# Antibody changes against a DUF1330 domain-containing protein

Target, a DUF1330 domain-containing protein: MPKGYIIGHITVNDPEAYKEYIERDTPILLSHGARPIVRGGKAEVLEGETFERHVIFEFDSYEAALAAYNDPDYQEVAEIRRRTADSVILVVEGV

Starting Fv, numbered sequentially along the heavy (H:) and light (L:) chains: VH: EVQLQQSGAELVKAGASVKLSCPASGLFGEFDAIHWVKQRPEQGLEWIGRILPQSGTTKFDPKFQGKATITADTSSNTAYLQLSSLTSEDTAVYYCAREEDPLSMYWGQGTTLTVSS VL: DIQMTQSSSSFSVSLGDRVTITCKATEDVKAGLAWYQQKPGSAPRLLISGASFLETGVPSRFSGSGSGKDYTLSITSLQTEDVATYYCQQLYSFPHTFGGGTKLEIK

Folding the sequences together gives this model.
């Protein structure tokens, strides 16, 4: 069964408010079966321009990853991230 | 290995102040937090507040505003809890806990504070 | 403030029992709920985060569940080392309040 992934690329503008987002979003994502595999680890940009922080959450399926993102509770919390960071969030199916 | 080594027991007179220390064994990450928790004898756990050492920002339970001050020194990887105007109600064990990620929390062994008249 | 209530302050239990400890919040905490174990003379130990995520090194006989305002910690096949006091804590909003604790005692 192919896994699903939520991938985030983020540049944090307000660290205290962003910490609150992390605290609130993580339990919601875990309740959908998320497994954090990258959470702001060391990163080096080798080509192009991108964001400073990178996250990858693995799910049992693409549909599970989408369901987590579309959860109304998650979307309410995500407004904190939208106000306090610049980000690109995507869902990707694995092999 | 031991992540947090809290300072030793304190006996302090009512009306005084005390500063408890919580040295951590590694560098603080950007979103690491140090929490302080109070436990009076035969009582439950009471959250005092936290600090994000890298930014210096703090949050407190309103019950501890004016009583507690939390600081951190990133050069020594140490967080501090200062308690002022001590009374017998402040007699308790004080724990620090290091949060490196919402999924991980490592607790110190606690510091016993006894406030004497 | 969100208040956390653990309705039972203690349980008398037998080895091998299935034990369920409950925690009720005054407001929806969106699974922002942790469970801790504390033995006498020791610091608390994190067991469960995010209502259901088992911390590394915690035996699989421990599990957490719940949503909204109502959360549970379950222990299957109770062992002697599980005799302790258990606390819930909500981490959804400040202050990050604890429940009052539930002590397990051997019959």
């Amino acid at each position: 069964m192919p896994k699903g992934y939520i991938i985030g690329h983020i540049t944090v503008n307000d660290p205290e408010a962003y910490k609150e987002y992390i605290e609130r979003d993580t339990p919601i994502l875990l309740s959908h079966g998320a497994r954090p595999i990258v959470r702001g680890g060391k990163a080096e940009v080798l080509e192009g321009e991108t964001f400073e922080r990178h996250v990858i959450f693995e799910f049992d399926s693409y549909e599970a990853a989408l369901a987590a993102y579309n959860d109304p509770d998650y979307q309410e919390v995500a407004e904190i991230r939208r106000r306090t960071a610049d980000s690109v969030i995507l869902v990707v199916e694995g092999v | 290995e031991v992540q947090l080594q809290q300072s030793g027991a304190e006996l302090v007179k009512a009306g005084a102040s005390v500063k408890l220390s919580c040295p951590a064994s590694g560098l603080f990450g950007e979103f690491d937090a140090i929490h302080w928790v109070k436990q009076r004898p035969e009582q439950g756990l009471e959250w005092i507040g936290r600090i994000l050492p890298q930014s210096g920002t703090t949050k407190f339970d309103p019950k501890f505003q004016g009583k507690a001050t939390i600081t951190a020194d990133t050069s020594s990887n140490t967080a501090y809890l200062q308690l002022s105007s001590l009374t017998s109600e402040d007699t308790a064990v004080y724990y620090c806990a290091r949060e490196e990620d919402p999924l991980s929390m490592y607790w110190g062994q606690g510091t016993t504070l006894t406030v004497s008249s | 403030d969100i208040q956390m209530t653990q309705s039972s302050s203690s349980f008398s239990v037998s080895l091998g029992d299935r034990v369920t400890i409950t925690c009720k919040a005054t407001e929806d905490v969106k699974a922002g709920l942790a469970w801790y174990q504390q033995k006498p003379g020791s610091a608390p130990r994190l067991l469960i985060s995010g209502a259901s995520f088992l911390e590394t090194g915690v035996p699989s006989r421990f599990s957490g569940s719940g949503s909204g305002k109502d959360y549970t910690l379950s222990i299957t096949s109770l062992q002697t080392e599980d005799v302790a006091t258990y606390y819930c804590q909500q981490l959804y909003s400040f202050p990050h309040t604890f429940g009052g604790g539930t002590k397990l005692e051997i019959k």

Every structure and binding outcome here comes from computation, not experiment.

## H:D101->F and L:G50->M

With H:D101->F in CDR-H3 and L:G50->M in CDR-L2, predicted affinity fell sharply. The aspartate had formed a salt bridge with target R39, whereas phenylalanine lay against I22. Methionine pressed on target T26, P27 and L30, where glycine had left room. Lost charge pairing or crowding could have been responsible.

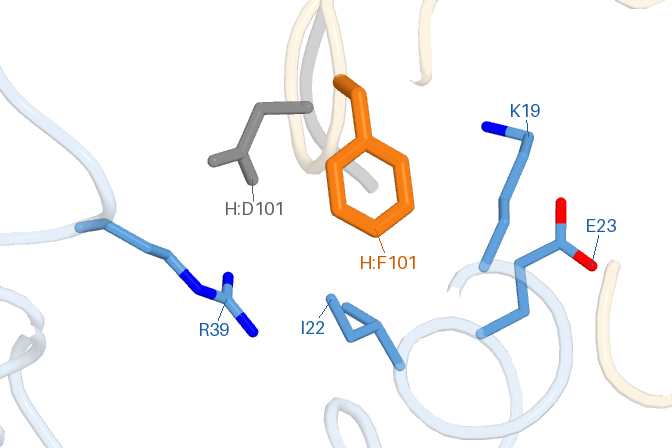
H:D101->F near target I22 and R39, with the old side chain gray, the new one orange and target residues blue. Dashes in these pictures mark polar contacts in a single prediction; the text goes by what most predictions agree on, which may be fewer bonds.

## H:P102->L and L:F53->N

H:P102->L in CDR-H3 and L:F53->N in CDR-L2 were predicted to be tolerated, with no gain. Proline had grazed target R39, and leucine reached P36 instead. Asparagine kept the phenylalanine's contact with target L30, suggesting that no ring was needed there. The starting design remained the current lead.

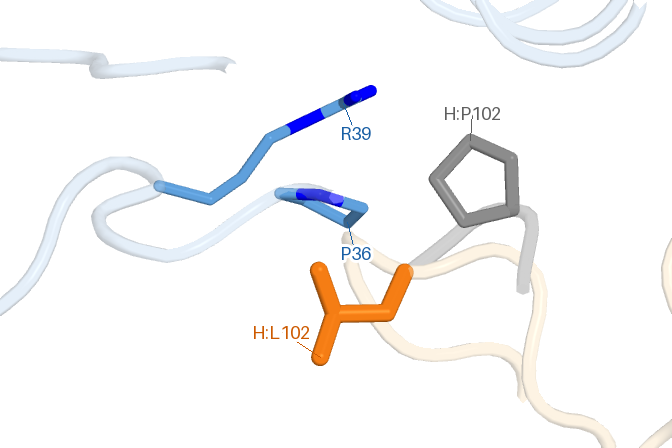
H:P102->L beside target P36 and R39, with the old binder overlaid on the new pose.

## H:F31->S and L:Y92->S

The mutant carrying H:F31->S in CDR-H1 and L:Y92->S in CDR-L3 was less likely to bind, by the model. H:F31 had nestled among target V12, P15, Y18, K19, I22 and R53, a largely nonpolar pocket suited to an aromatic ring. Serine kept only the backbone hydrogen bond to K19. L:S92 gave up the tyrosine's packing and backbone hydrogen bond with target R24.

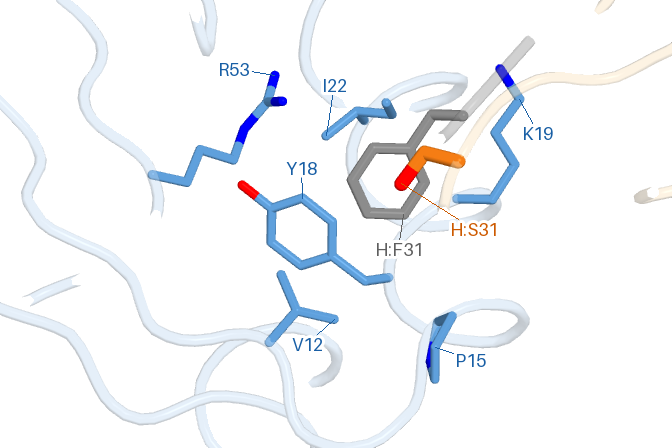
H:F31->S among target V12, P15, Y18, K19, I22 and R53.

## L:A31->L

L:A31->L in CDR-L1 was computed to be favorable and became the current lead. Both side chains rested on P27 in a target helix. Leucine offers more nonpolar surface, but the contacts did not clearly explain the gain.

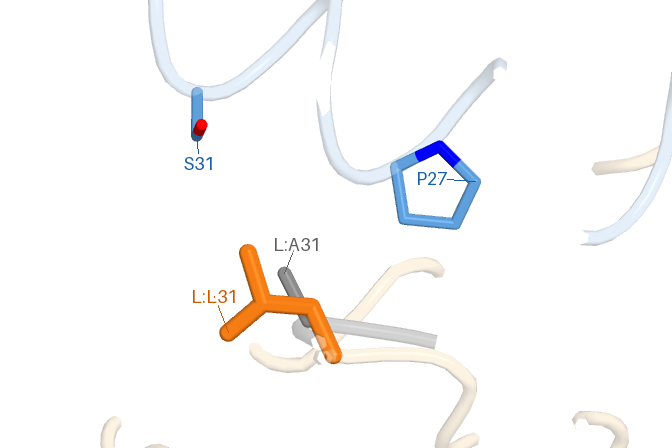
L:A31->L beside target P27 and S31.

## H:F31->G, H:T57->K and L:K30->V

Combining H:F31->G, H:T57->K in CDR-H2 and L:K30->V in CDR-L1 made predicted binding much weaker. Glycine vacated the pocket, lysine lost the threonine's hydrogen bond to target E16, and valine could not replace the salt bridges from L:K30 to target D73 and E76. Any of these could have contributed.

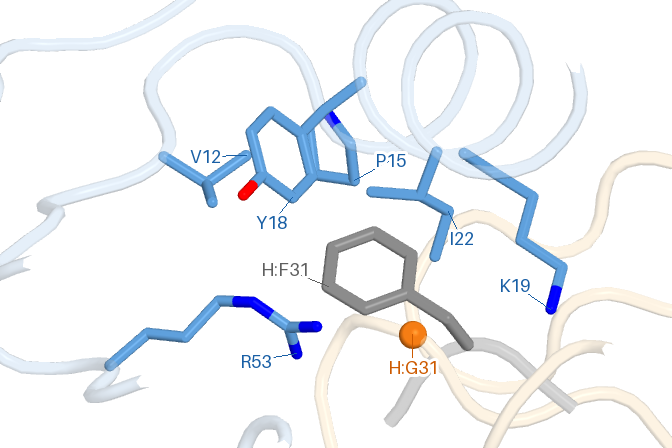
H:F31->G with target V12, P15, Y18, K19, I22 and R53.

## H:F31->E and L:G50->R

H:F31->E with L:G50->R was predicted to be severely damaging. The model could not place this mutant reliably, so its contacts were unknown. Plausibly, a carboxylate suited the phenylalanine's pocket poorly, or arginine was too large for the glycine's place near target P27.

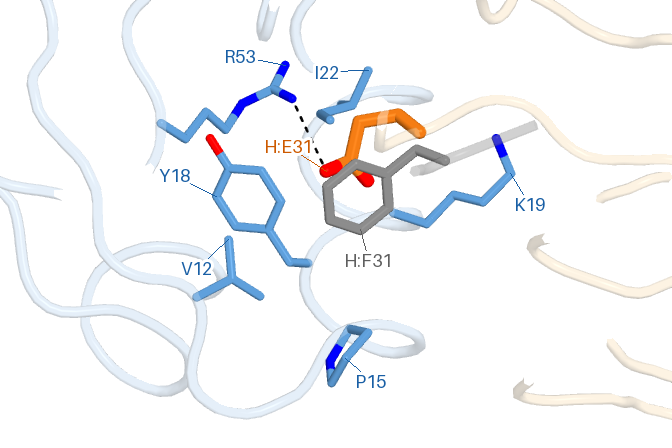
H:F31->E with target V12, P15, Y18, K19, I22 and R53.

## H:F31->G and L:K30->D

Pairing H:F31->G with L:K30->D sent predicted affinity far below the current lead's. Glycine again held only the backbone hydrogen bond to target K19. Aspartate, the wrong charge for target D73 and E76, lost both salt bridges and merely brushed P27.

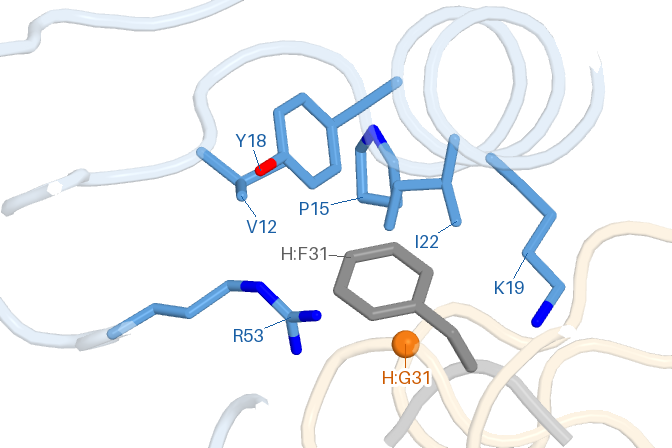
H:F31->G amid target V12, P15, Y18, K19, I22 and R53.

## H:E99->I, H:P102->Y and L:Y92->I

H:E99->I and H:P102->Y in CDR-H3, together with L:Y92->I, were computed to be highly unfavorable. H:I99 lost the salt bridge to target K19, and H:Y102 met E23 in place of the proline's I22 and R39. L:I92 still touched target R24 but lacked the backbone hydrogen bond. The bridge from H:R50 to target E23 also disappeared, so disrupted charge pairing was a likely cost.

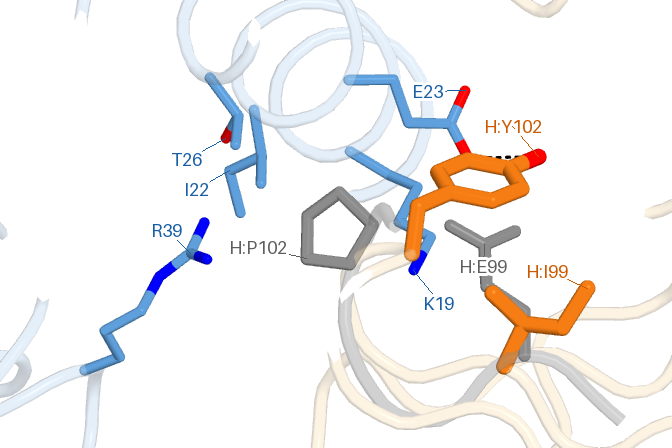
H:P102->Y and H:E99->I near target K19, I22, E23 and R39.

## H:D101->E and H:P102->M

With H:D101->E and H:P102->M, predicted affinity rose, and both changes entered the current lead. In the previous lead, the aspartate had made no stable target contact. Glutamate, one methylene longer, formed salt bridges with R39 and R53 on the target's strands, added a backbone hydrogen bond to R39 and touched I22. Flexible methionine lay along helical I22, E23 and T26. Extra reach probably helped, though neither change was tested alone.

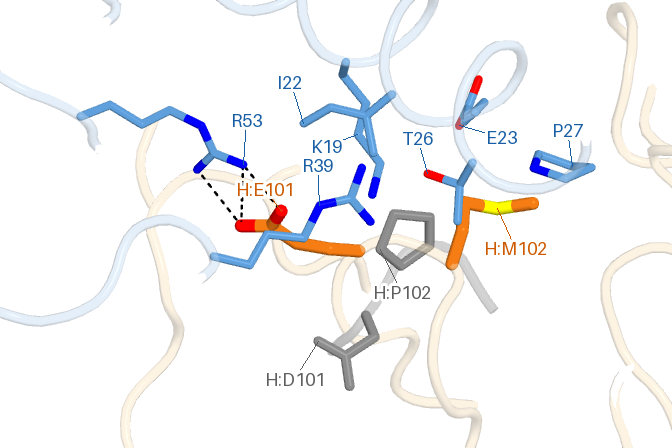
H:P102->M and H:D101->E with target I22, E23, T26, R39 and R53.

## H:E99->W and L:Y92->E

The H:E99->W and L:Y92->E mutant was far less likely to bind, by the model. Tryptophan abandoned the salt bridge to target K19 and found no lasting partner. L:E92 traded the backbone hydrogen bond to target R24 for a salt bridge, while L:K30 lost its bridge to D73. The new ion pair apparently could not offset these losses.

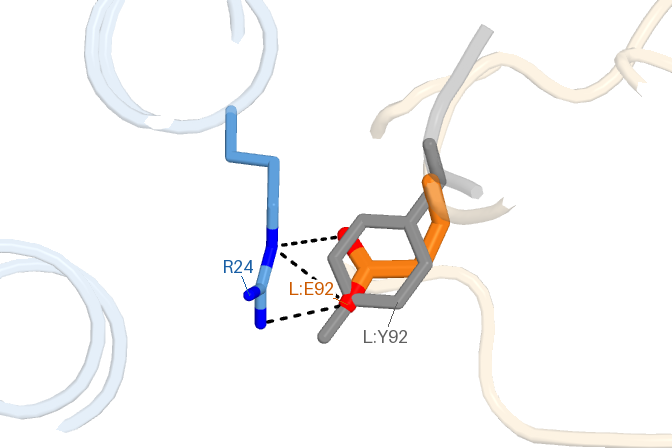
L:Y92->E beside target R24.

## L:L31->A

The reversion L:L31->A left predicted affinity about the same, and the current lead kept leucine. Either residue only skimmed the target near P27 and S31. Leucine's earlier advantage therefore seemed to depend on the surrounding sequence or pose.

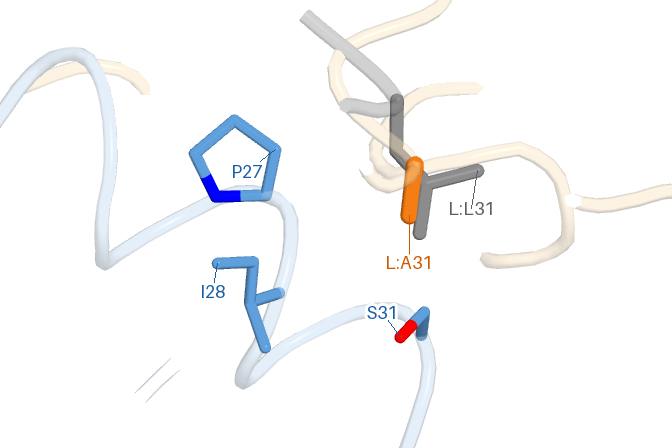
L:L31->A near target P27, I28 and S31.

## H:R50->H and H:T57->R

Predicted binding was weaker with H:R50->H and H:T57->R, both in CDR-H2. H:R50 had bridged target E16 and E23, but histidine, shorter and mostly neutral, scarcely reached E23. H:R57 touched E16 without the threonine's hydrogen bond or a new salt bridge. Moving the positive charge along the loop thus did not seem to replace it.

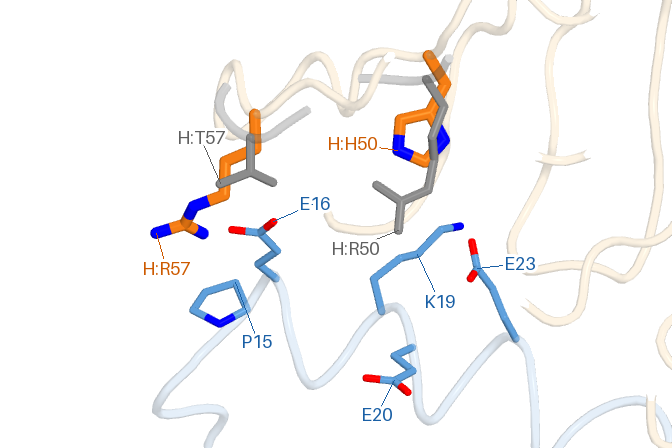
H:R50->H and H:T57->R near target E16, K19, E20 and E23.

## H:E101->W and H:M102->I

H:E101->W plus H:M102->I was predicted to be damaging. Tryptophan lay against target P36 and R39 and hydrogen-bonded to R39, but the salt bridges to R39 and R53 were gone. Branched isoleucine lost the methionine's hold on target I22, E23 and T26. Hydrophobic bulk appeared to be a poor substitute for charge and reach.

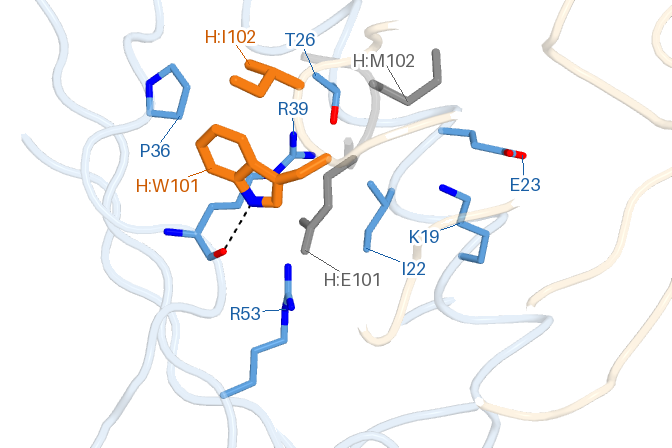
H:E101->W and H:M102->I with target I22, E23, T26, P36, R39 and R53.

## H:S55->I, L:L31->A and L:L91->S

Together, H:S55->I in CDR-H2, L:L31->A and L:L91->S in CDR-L3 were predicted to be advantageous, and this mutant became the current lead. Isoleucine settled against target P15, which serine had hardly reached. Both smaller light-chain residues, like their predecessors, touched the target only lightly, while H:L103 gained target T26, L30 and R39. Better nonpolar packing may have outweighed several lost contacts with E16. The reversion alone had been neutral, pointing toward the other changes without separating them.

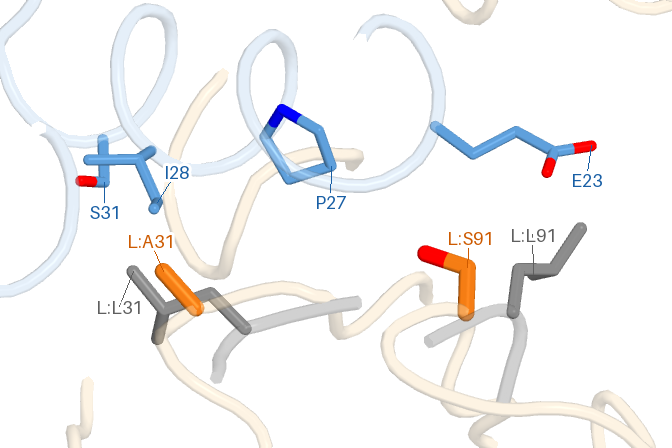
L:L31->A and L:L91->S near target E23, P27, I28 and S31.

## H:K59->R, L:K30->W and L:G50->W

H:K59->R in CDR-H2, with L:K30->W and L:G50->W, made predicted affinity fall steeply. Arginine switched the lysine's salt bridge from target E20 to E16, and L:W30 lost the bridges to D73 and E76. L:W50 covered target E23, T26, P27 and L30, but the pose shifted, and H:E101 and H:M102 left I22. The added bulk may have levered the Fv out of place.

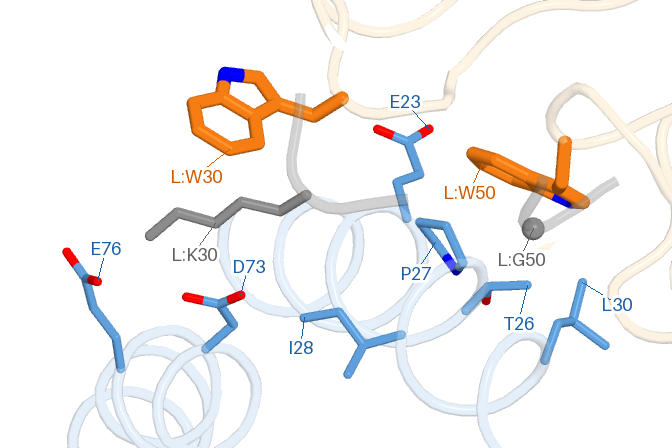
L:G50->W and L:K30->W with target E23, T26, P27, L30, D73 and E76.

## L:F53->P and L:Y92->K

L:F53->P and L:Y92->K were predicted to be tolerated but did not displace the current lead. Proline preserved the contact with target L30. Lysine lost the tyrosine's interactions with target R24 and put a like charge beside it, so the contacts did not explain the unchanged outcome.

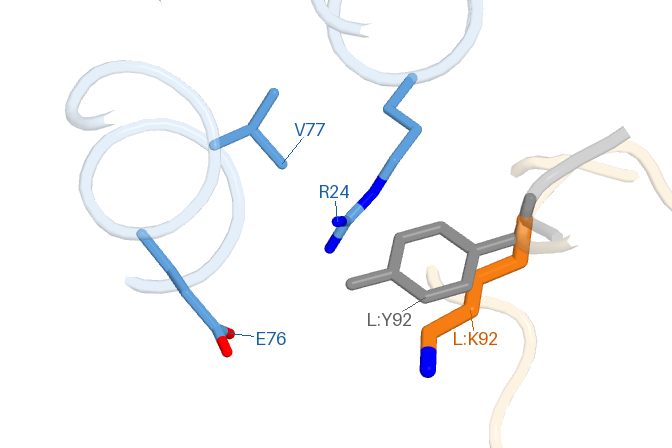
L:Y92->K near target R24, E76 and V77.

## The resulting design

The best design differed from the start by H:S55->I, H:D101->E, H:P102->M and L:L91->S. Its predicted binding was much stronger, with a confidently modelled interface.

Final sequence: VH: EVQLQQSGAELVKAGASVKLSCPASGLFGEFDAIHWVKQRPEQGLEWIGRILPQIGTTKFDPKFQGKATITADTSSNTAYLQLSSLTSEDTAVYYCAREEEMLSMYWGQGTTLTVSS VL: DIQMTQSSSSFSVSLGDRVTITCKATEDVKAGLAWYQQKPGSAPRLLISGASFLETGVPSRFSGSGSGKDYTLSITSLQTEDVATYYCQQSYSFPHTFGGGTKLEIK

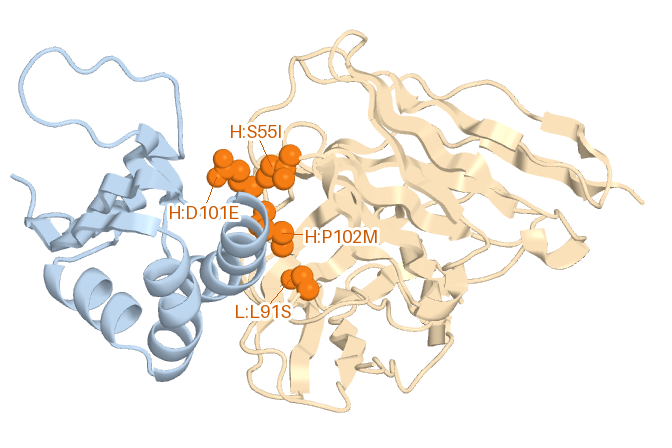
The whole final complex, with the target pale blue, the binder pale orange and side chains that differ from the start as orange spheres.

## What this target wants

The predictions favored an aromatic anchor at H:F31, in the pocket around target Y18 and I22. They also favored nonpolar side chains at H:I55 against P15, and at H:M102 and H:L103 along the helix from I22 to L30.

Around these, the preferred designs matched the target's charges: acidic H:E101 for R39 and R53, acidic H:E99 for K19, and basic H:R50, H:K59 and L:K30 for E23, E20 and the D73/E76 pair, respectively. L:F53 appeared permissive, and the evidence at light-chain positions 31 and 92 was mixed.

Because most changes came in groups, individual assignments remained inferences. Even so, the predictions consistently disfavored mutants that replaced H:F31, removed the charge at H:R50, H:E99, H:E101 or L:K30, or put a large side chain at L:G50.